The starting design was a 119-residue nanobody that the model could not place with confidence on its target, a DUF6966 domain-containing protein from Sphingomonadaceae. Every structure and outcome here was predicted by computer from a modelled interface, and none was measured.

Target sequence: MALHPDVARLAETLEAMTILLKLHGDNGWAEQIERCRSSIAQSDYHGVDRLLCLYGGMGSLNDVILQSGGVAPGEDNERFDALRTDAWKKTNALARDGARGNGS

Starting nanobody: QLQLVESGGGLVQPGGSLRLSCEASGFTFSEYPMYWYRQAPGKQRELVAFILSDGTPYYADSVKGRFTISRDNAKNTVYLQMNSLRPEDTAIYYCAKRSSGPYPLEFYWGKGTPVTVSS

Computed backbone of the complex, before any changes:
């Protein structure tokens, strides 16, 4: 069964984040994002809730900096920041749609 | 049946250029990111570049400014334009598509196209 376009776009954004994290050796965050991506790709909205939880608190996804050998490349971090912002927006939109459906 | 068929590899002098192509079939090409990986003798397979369904490209640091990934969704083809080639670019180049299933990142791989950069 084909994914809803909004779900497919979010899954693609999370895939790009996972690959960039792995490229820069952050396997811990890559695994966390991949768990969310996998659930979302199966239309399991627990992945949406899990992803939202990653954006808060100390040491959250918002605090992540891509590094290689102690150097934080500016261009890759700009690209990662754009991806994480886009994922935040898409995830919140999906959460609002789910709450709206559940609110009836 | 999913198929990824790479072409365009060969022998080239340092400073030269090659254009790799990967023709895809068996899935809705326009909806998926596409990847180029390479594997030099005795080394692990490493990411070279990938391109999202909307054409947004990403590159490994070692190839930035020299390689360009692109796609033609009408032809189900992803390209890798390789300029300013160096001996360290010598490798088998693989086209890849991520599995669409629910499991961890798994790739479907082409058979690869060899590239040799040598004087």
């Amino acid at each position: 069964m084909a994914l809803h376009p909004d779900v497919a776009r979010l899954a693609e954004t999370l895939e790009a984040m996972t690959i960039l994290l792995k490229l820069h050796g952050d396997n811990g965050w890559a695994e966390q994002i991949e768990r969310c991506r996998s659930s979302i790709a199966q239309s399991d909205y627990h992945g949406v809730d899990r992803l939202l939880c990653l954006y808060g608190g100390m040491g959250s996804l918002n605090d992540v900096i891509l590094q290689s050998g102690g150097v934080a490349p500016g261009e890759d971090n700009e690209r990662f920041d754009a991806l994480r912002t886009d994922a935040w927006k898409k995830t919140n939109a999906l959460a609002r749609d789910g709450a709206r459906g559940n609110g009836s | 049946q999913l198929q990824l068929v790479e072409s365009g590899g060969g022998l080239v002098q340092p400073g030269g250029s090659l254009r790799l192509s990967c023709e895809a079939s068996g899935f809705t090409f326009s909806e998926y990111p596409m990847y180029w990986y390479r594997q030099a003798p005795g080394k692990q397979r490493e990411l070279v570049a990938f391109i999202l369904s909307d054409g947004t490209p990403y590159y490994a640091d070692s190839v930035k400014g020299r390689f360009t990934i692109s796609r033609d969704n009408a032809k189900n083809t992803v390209y890798l334009q390789m300029n300013s080639l160096r001996p360290e670019d010598t490798a088998i180049y693989y086209c890849a598509k991520r599995s669409s299933g629910p499991y961890p990142l798994e790739f479907y791989w082409g058979k690869g196209t060899p590239v040799t950069v040598s004087s």

Residues are numbered sequentially along each chain, with no antibody numbering scheme. All replacements were in the binder, each made on the running best, which at first was the starting design.

The first variant changed R to P at position 98 and G to I at position 101, both in the CDR3 loop and neither with reliable contacts. Predicted affinity fell. The pose remained uncertain, so it offered no explanation.

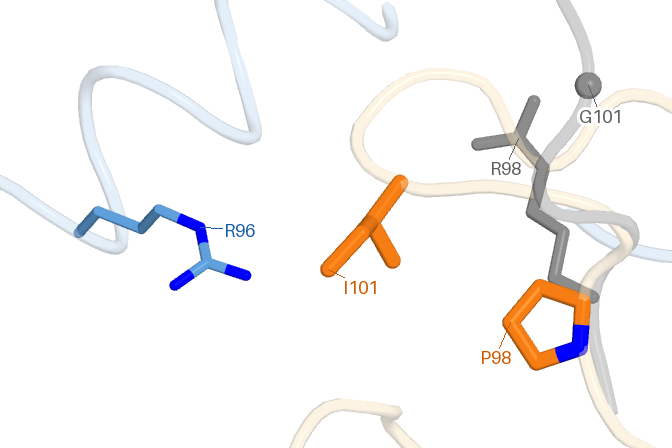
R to P at position 98 and G to I at position 101 near target R96, with the old binder laid onto the new pose, old side chains gray, new ones orange and target residues blue. Only one of the repeated predictions is pictured each time, with dashes for its possible hydrogen bonds; the text counts only contacts that most of the models share.

In CDR2, S to T at position 53 added a methyl group to a serine whose partners were unknown. This variant ranked worse, and its placement was too doubtful to say why.

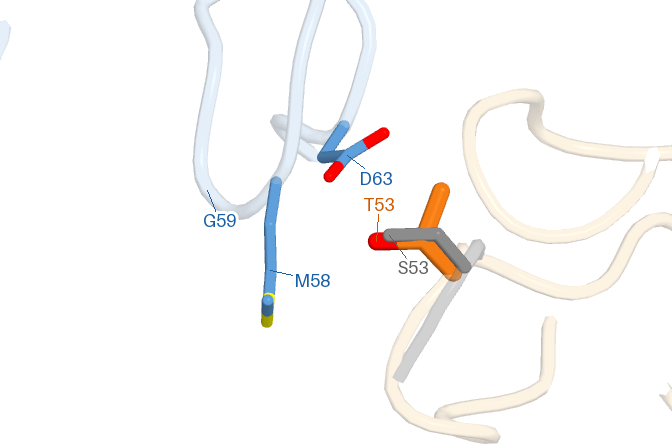
S to T at position 53, with target M58, G59 and D63 and the old binder laid onto the new pose.

Next came R to N at position 98 with L to H at position 105, two CDR3 sites without dependable contacts. The modelled interaction got weaker. No clear pose emerged, and the two effects could not be separated.

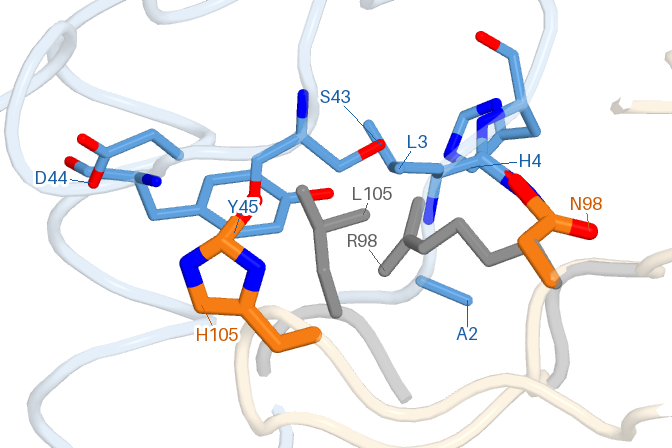
R to N at position 98 and L to H at position 105, with target H4, D44 and Y45 and the old binder laid onto the new pose.

Y to F at position 58 removed the hydroxyl from a CDR2 tyrosine, again with no established partners. Predicted affinity decreased, for reasons the unsettled pose could not reveal.

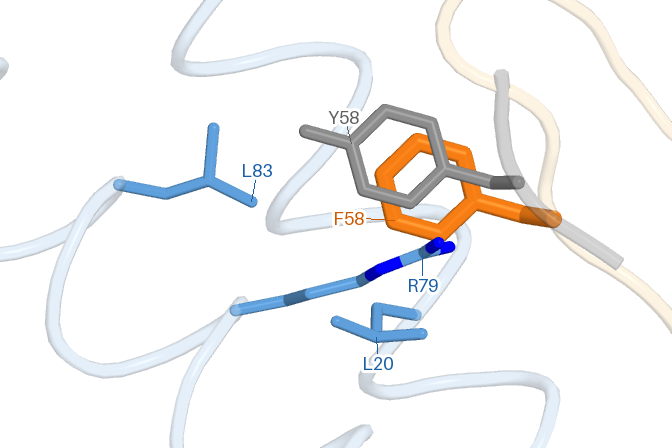
Y to F at position 58, with target L20, R79 and L83.

P to V at position 102 replaced a CDR3 proline whose contacts were likewise unresolved. Predicted affinity rose sharply, and this variant became the running best. The nanobody now had a credible pose, with V102 resting against target Q42 and forming a backbone hydrogen bond to target R37. Proline restricts the backbone and lacks an amide hydrogen, so removing it may have let the loop fit along the target helix.

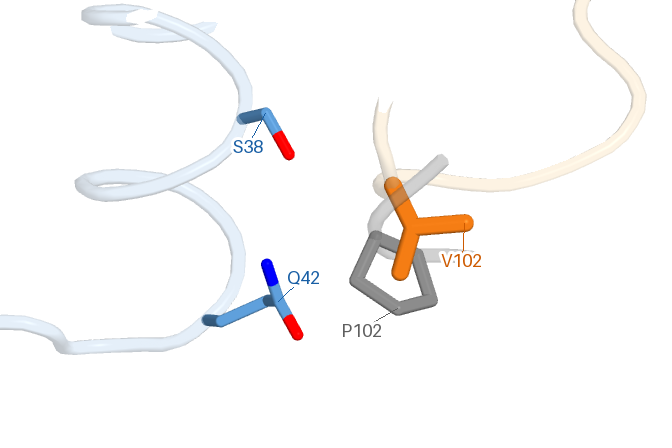
P to V at position 102, with target S38 and Q42.

With V102 carried forward, a variant combined Y to K at position 103 and P to R at position 104. Y103 had lain against target E31, E34 and R35, hydrogen bonding to E31 and, through the backbone, to S38, while P104 only grazed E34. The result ranked far worse and lost its defined pose. Positive charges might seem suited to those glutamates, but apparently could not make up for the ring's packing, the proline's shape, or both.

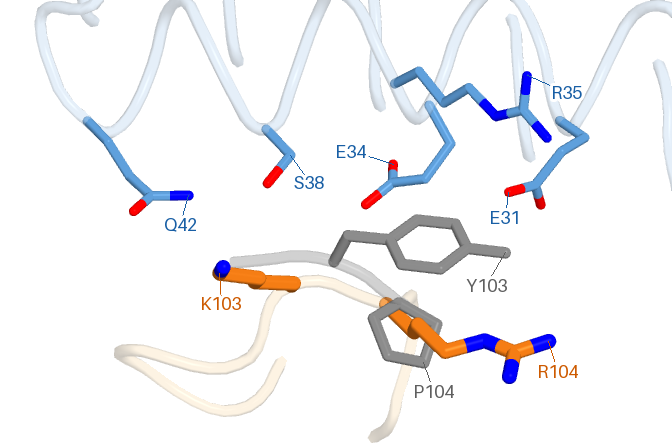
Y to K at position 103 and P to R at position 104, with target E31, E34, R35 and S38.

Another pair was R to H at position 98 and G to Q at position 101. R98 had formed a salt bridge with target E15, despite lying near the target's positive R37, to which G101 made a backbone hydrogen bond. Predicted affinity decreased. H98 still touched E15 but offered a hydrogen bond in place of the salt bridge, and Q101 lost the R37 bond while merely brushing target A41 and Q42. Binder Y103 also traded its bond to target S38 for packing. Any of these losses could have mattered.

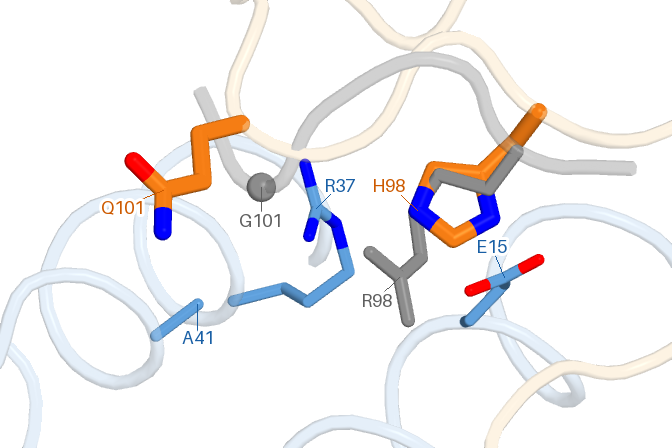
R to H at position 98 and G to Q at position 101, with target E15, R37 and A41.

G to I at position 101 was then made alone, at the glycine bonded to target R37. The modelled interaction weakened. That backbone bond survived, but binder Y103 lost its hydrogen bonds to target E31 and S38. Isoleucine branches right beside the backbone and may have nudged the loop out of position.

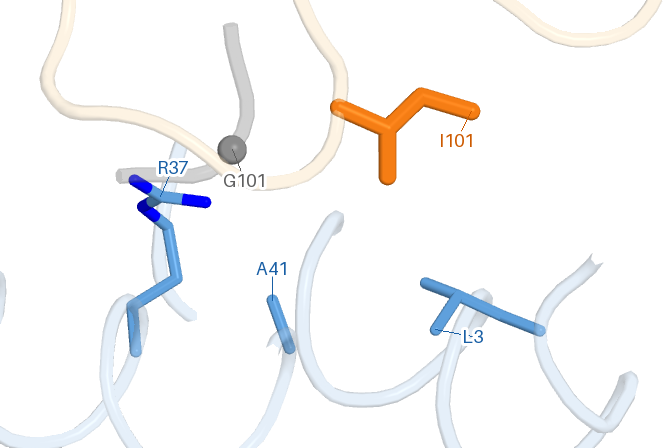
G to I at position 101, with target L3, R37 and A41.

L to Q at position 105 replaced a leucine that nestled against target E15 and I19 and made a backbone hydrogen bond to E34. Predicted affinity fell steeply, and the binder could no longer be placed reliably. Glutamine is similar in size but polar, which suggested that nonpolar contact with I19 was important.

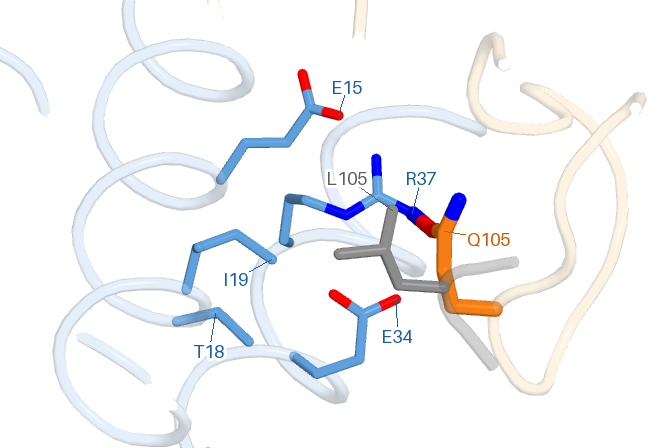
L to Q at position 105, with target E15, I19 and E34.

Y to R at position 35 came together with L to I at position 105. Y35, in CDR1, had hydrogen bonded to target E15 and touched I19, the same two residues the leucine covered. This variant ranked far worse, with no trustworthy pose. Both replacements probably disturbed one patch, though neither could be blamed individually.

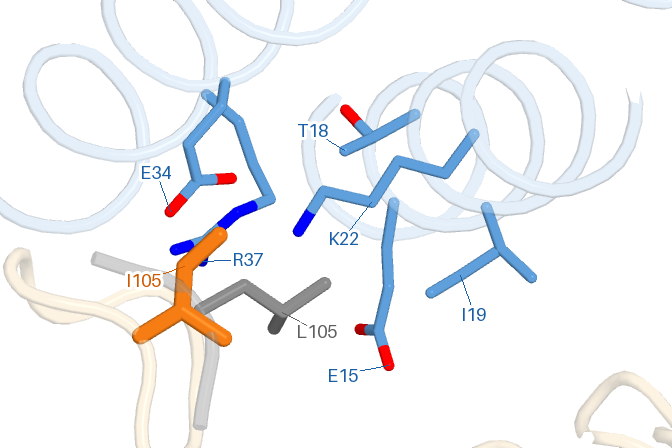
L to I at position 105, with target E15, I19 and E34 and the variant laid onto the earlier design's pose.

L to E at position 105 put a negative charge where leucine had met target E15, I19 and E34. The modelled interaction got much weaker. New salt bridges joined E105 to target K22 and binder R98 to target E34, and binder Y58 reached target A16. However, the leucine's contacts vanished, as did the bond from binder Y103 to target S38. The added charge pairs seemed a poor exchange for close packing and backbone bonds.

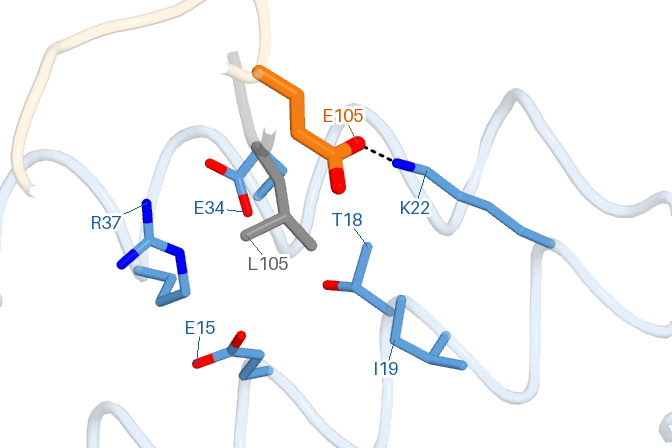
L to E at position 105, with target E15, I19, K22 and E34.

The same L to E at position 105 was then joined by V to L at position 102, where valine had contacted target R37 and Q42. Predicted affinity dropped far below that of the running best. Both new salt bridges reappeared, but L102 only skimmed target S38 and Q42, and binder Y103 lost its bond to target E31 and its packing against E34 and R35. Since E105 was already costly alone, the part played by L102 was unclear.

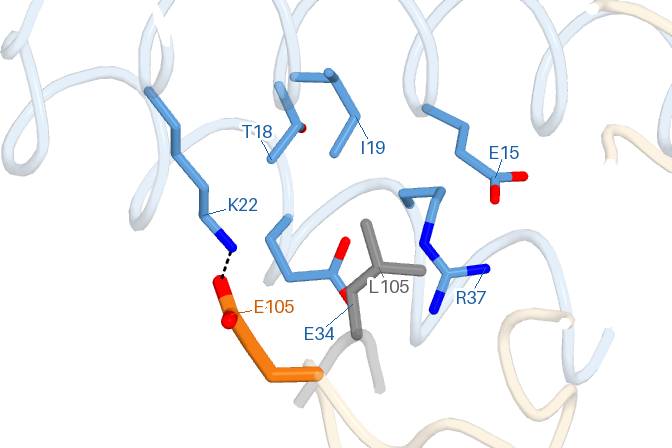
L to E at position 105 in the paired variant, with target E15, I19, K22 and E34.

Y to W at position 103 enlarged the aromatic residue that engaged target E31, E34, R35 and S38. A large decrease in predicted affinity followed. Tryptophan still lay against E34 and R35, but lost the packing with E31 and both hydrogen bonds. The site appeared to suit tyrosine's size and hydroxyl in particular.

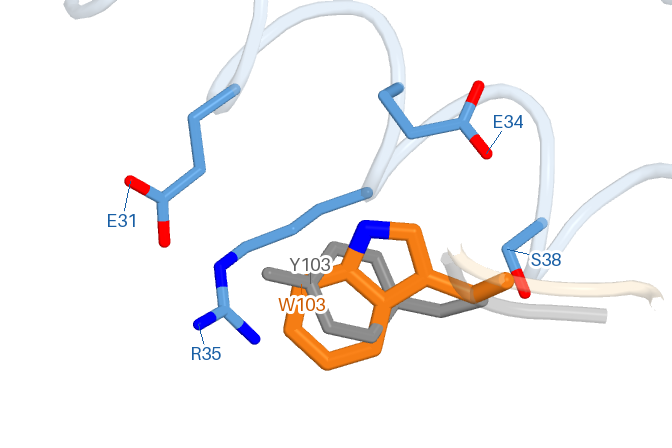
Y to W at position 103, with target E31, E34, R35 and S38.

P to G at position 57 was paired with L to Y at position 105. P57, in CDR2, had a backbone hydrogen bond to target R79, while L105 covered target E15 and I19. The variant ranked much worse, and its pose became uncertain. Tyrosine may have been too bulky, or glycine may have loosened CDR2.

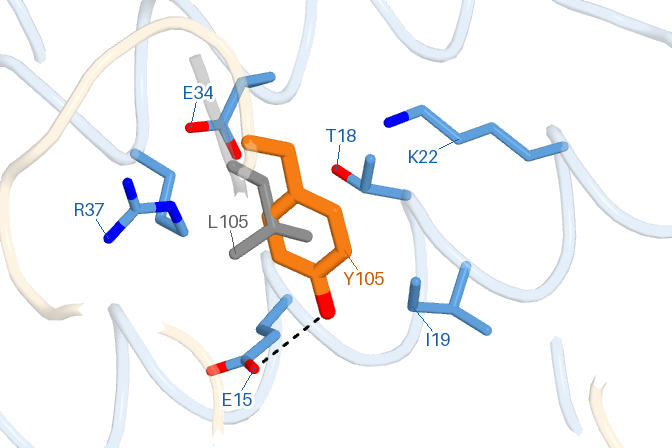
L to Y at position 105, with target E15, I19 and E34.

Y to A at position 58 removed a ring that spanned target L20, R79 and L83. The modelled interaction weakened greatly. Alanine scarcely reached L20 and R79, and binder P33 lost contact with target E15, although binder S53 gained a hydrogen bond to target R9. A methyl group was probably too small to cover this largely nonpolar patch.

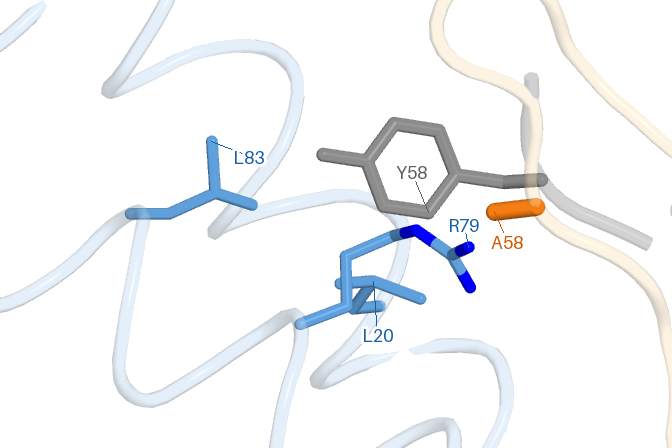
Y to A at position 58, with target L20, R79 and L83.

P to I at position 33 was combined with G to L at position 101. P33, in CDR1, had rested on target E12 and E15, and G101 had its backbone bond to target R37. Predicted affinity increased, making this the running best. I33 kept both contacts and added target A16, while L101 kept the bond and added target A41. Extra nonpolar contact with these alanines plausibly helped, but neither replacement was tested alone.

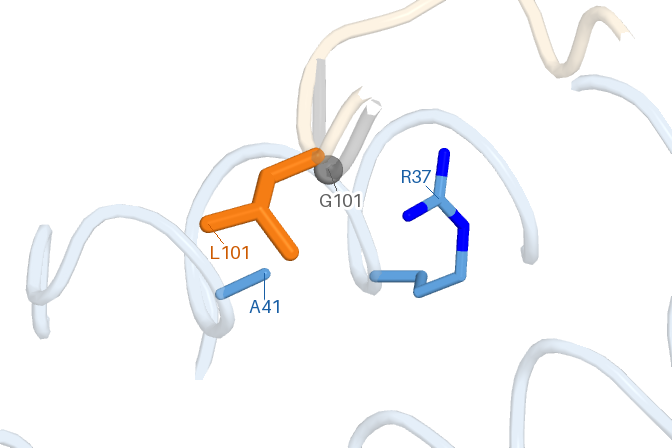
G to L at position 101, with target R37 and A41.

That variant was the best overall, carrying I33, L101 and V102. It ranked far better than the start, and its interface was predicted with moderate confidence.

Final nanobody: QLQLVESGGGLVQPGGSLRLSCEASGFTFSEYIMYWYRQAPGKQRELVAFILSDGTPYYADSVKGRFTISRDNAKNTVYLQMNSLRPEDTAIYYCAKRSSLVYPLEFYWGKGTPVTVSS

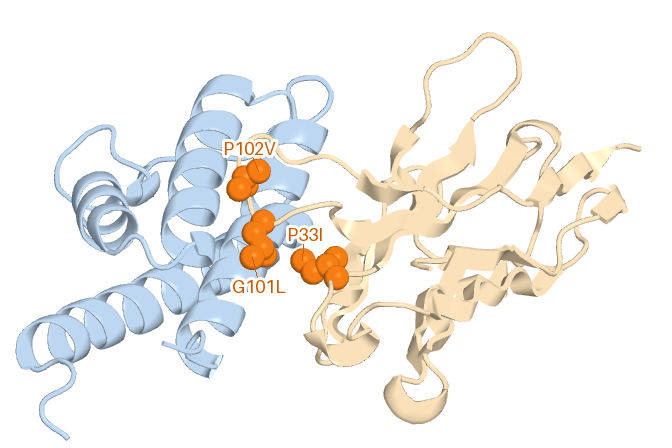
The final complex, with the target pale blue, the binder pale orange and side chains that differ from the start as orange spheres.

Against this target, the predictions favored nonpolar and aromatic side chains laid across the helices. In the final model, binder I33, Y35, L47, F50 and L105 covered target A16, I19, L20 and L23, while binder Y58 extended that cover to target R79 and L83. Polar contacts surrounded them, from binder S53 to target E12, binder Y35 and R98 to target E15, and binder K64 to target D76.

The clearest predicted preferences in the binder were for leucine at 105, tyrosine at 103, a large ring at 58 and valine over proline at 102. Isoleucine at 33 and leucine at 101 were favored as a pair, although isoleucine at 101 alone was not. The predictions argued against polar or charged residues at 105, tryptophan at 103, a small side chain at 58, and replacements that cost CDR3 its backbone hydrogen bonds to target E34, R37 and S38, even when new salt bridges came in return.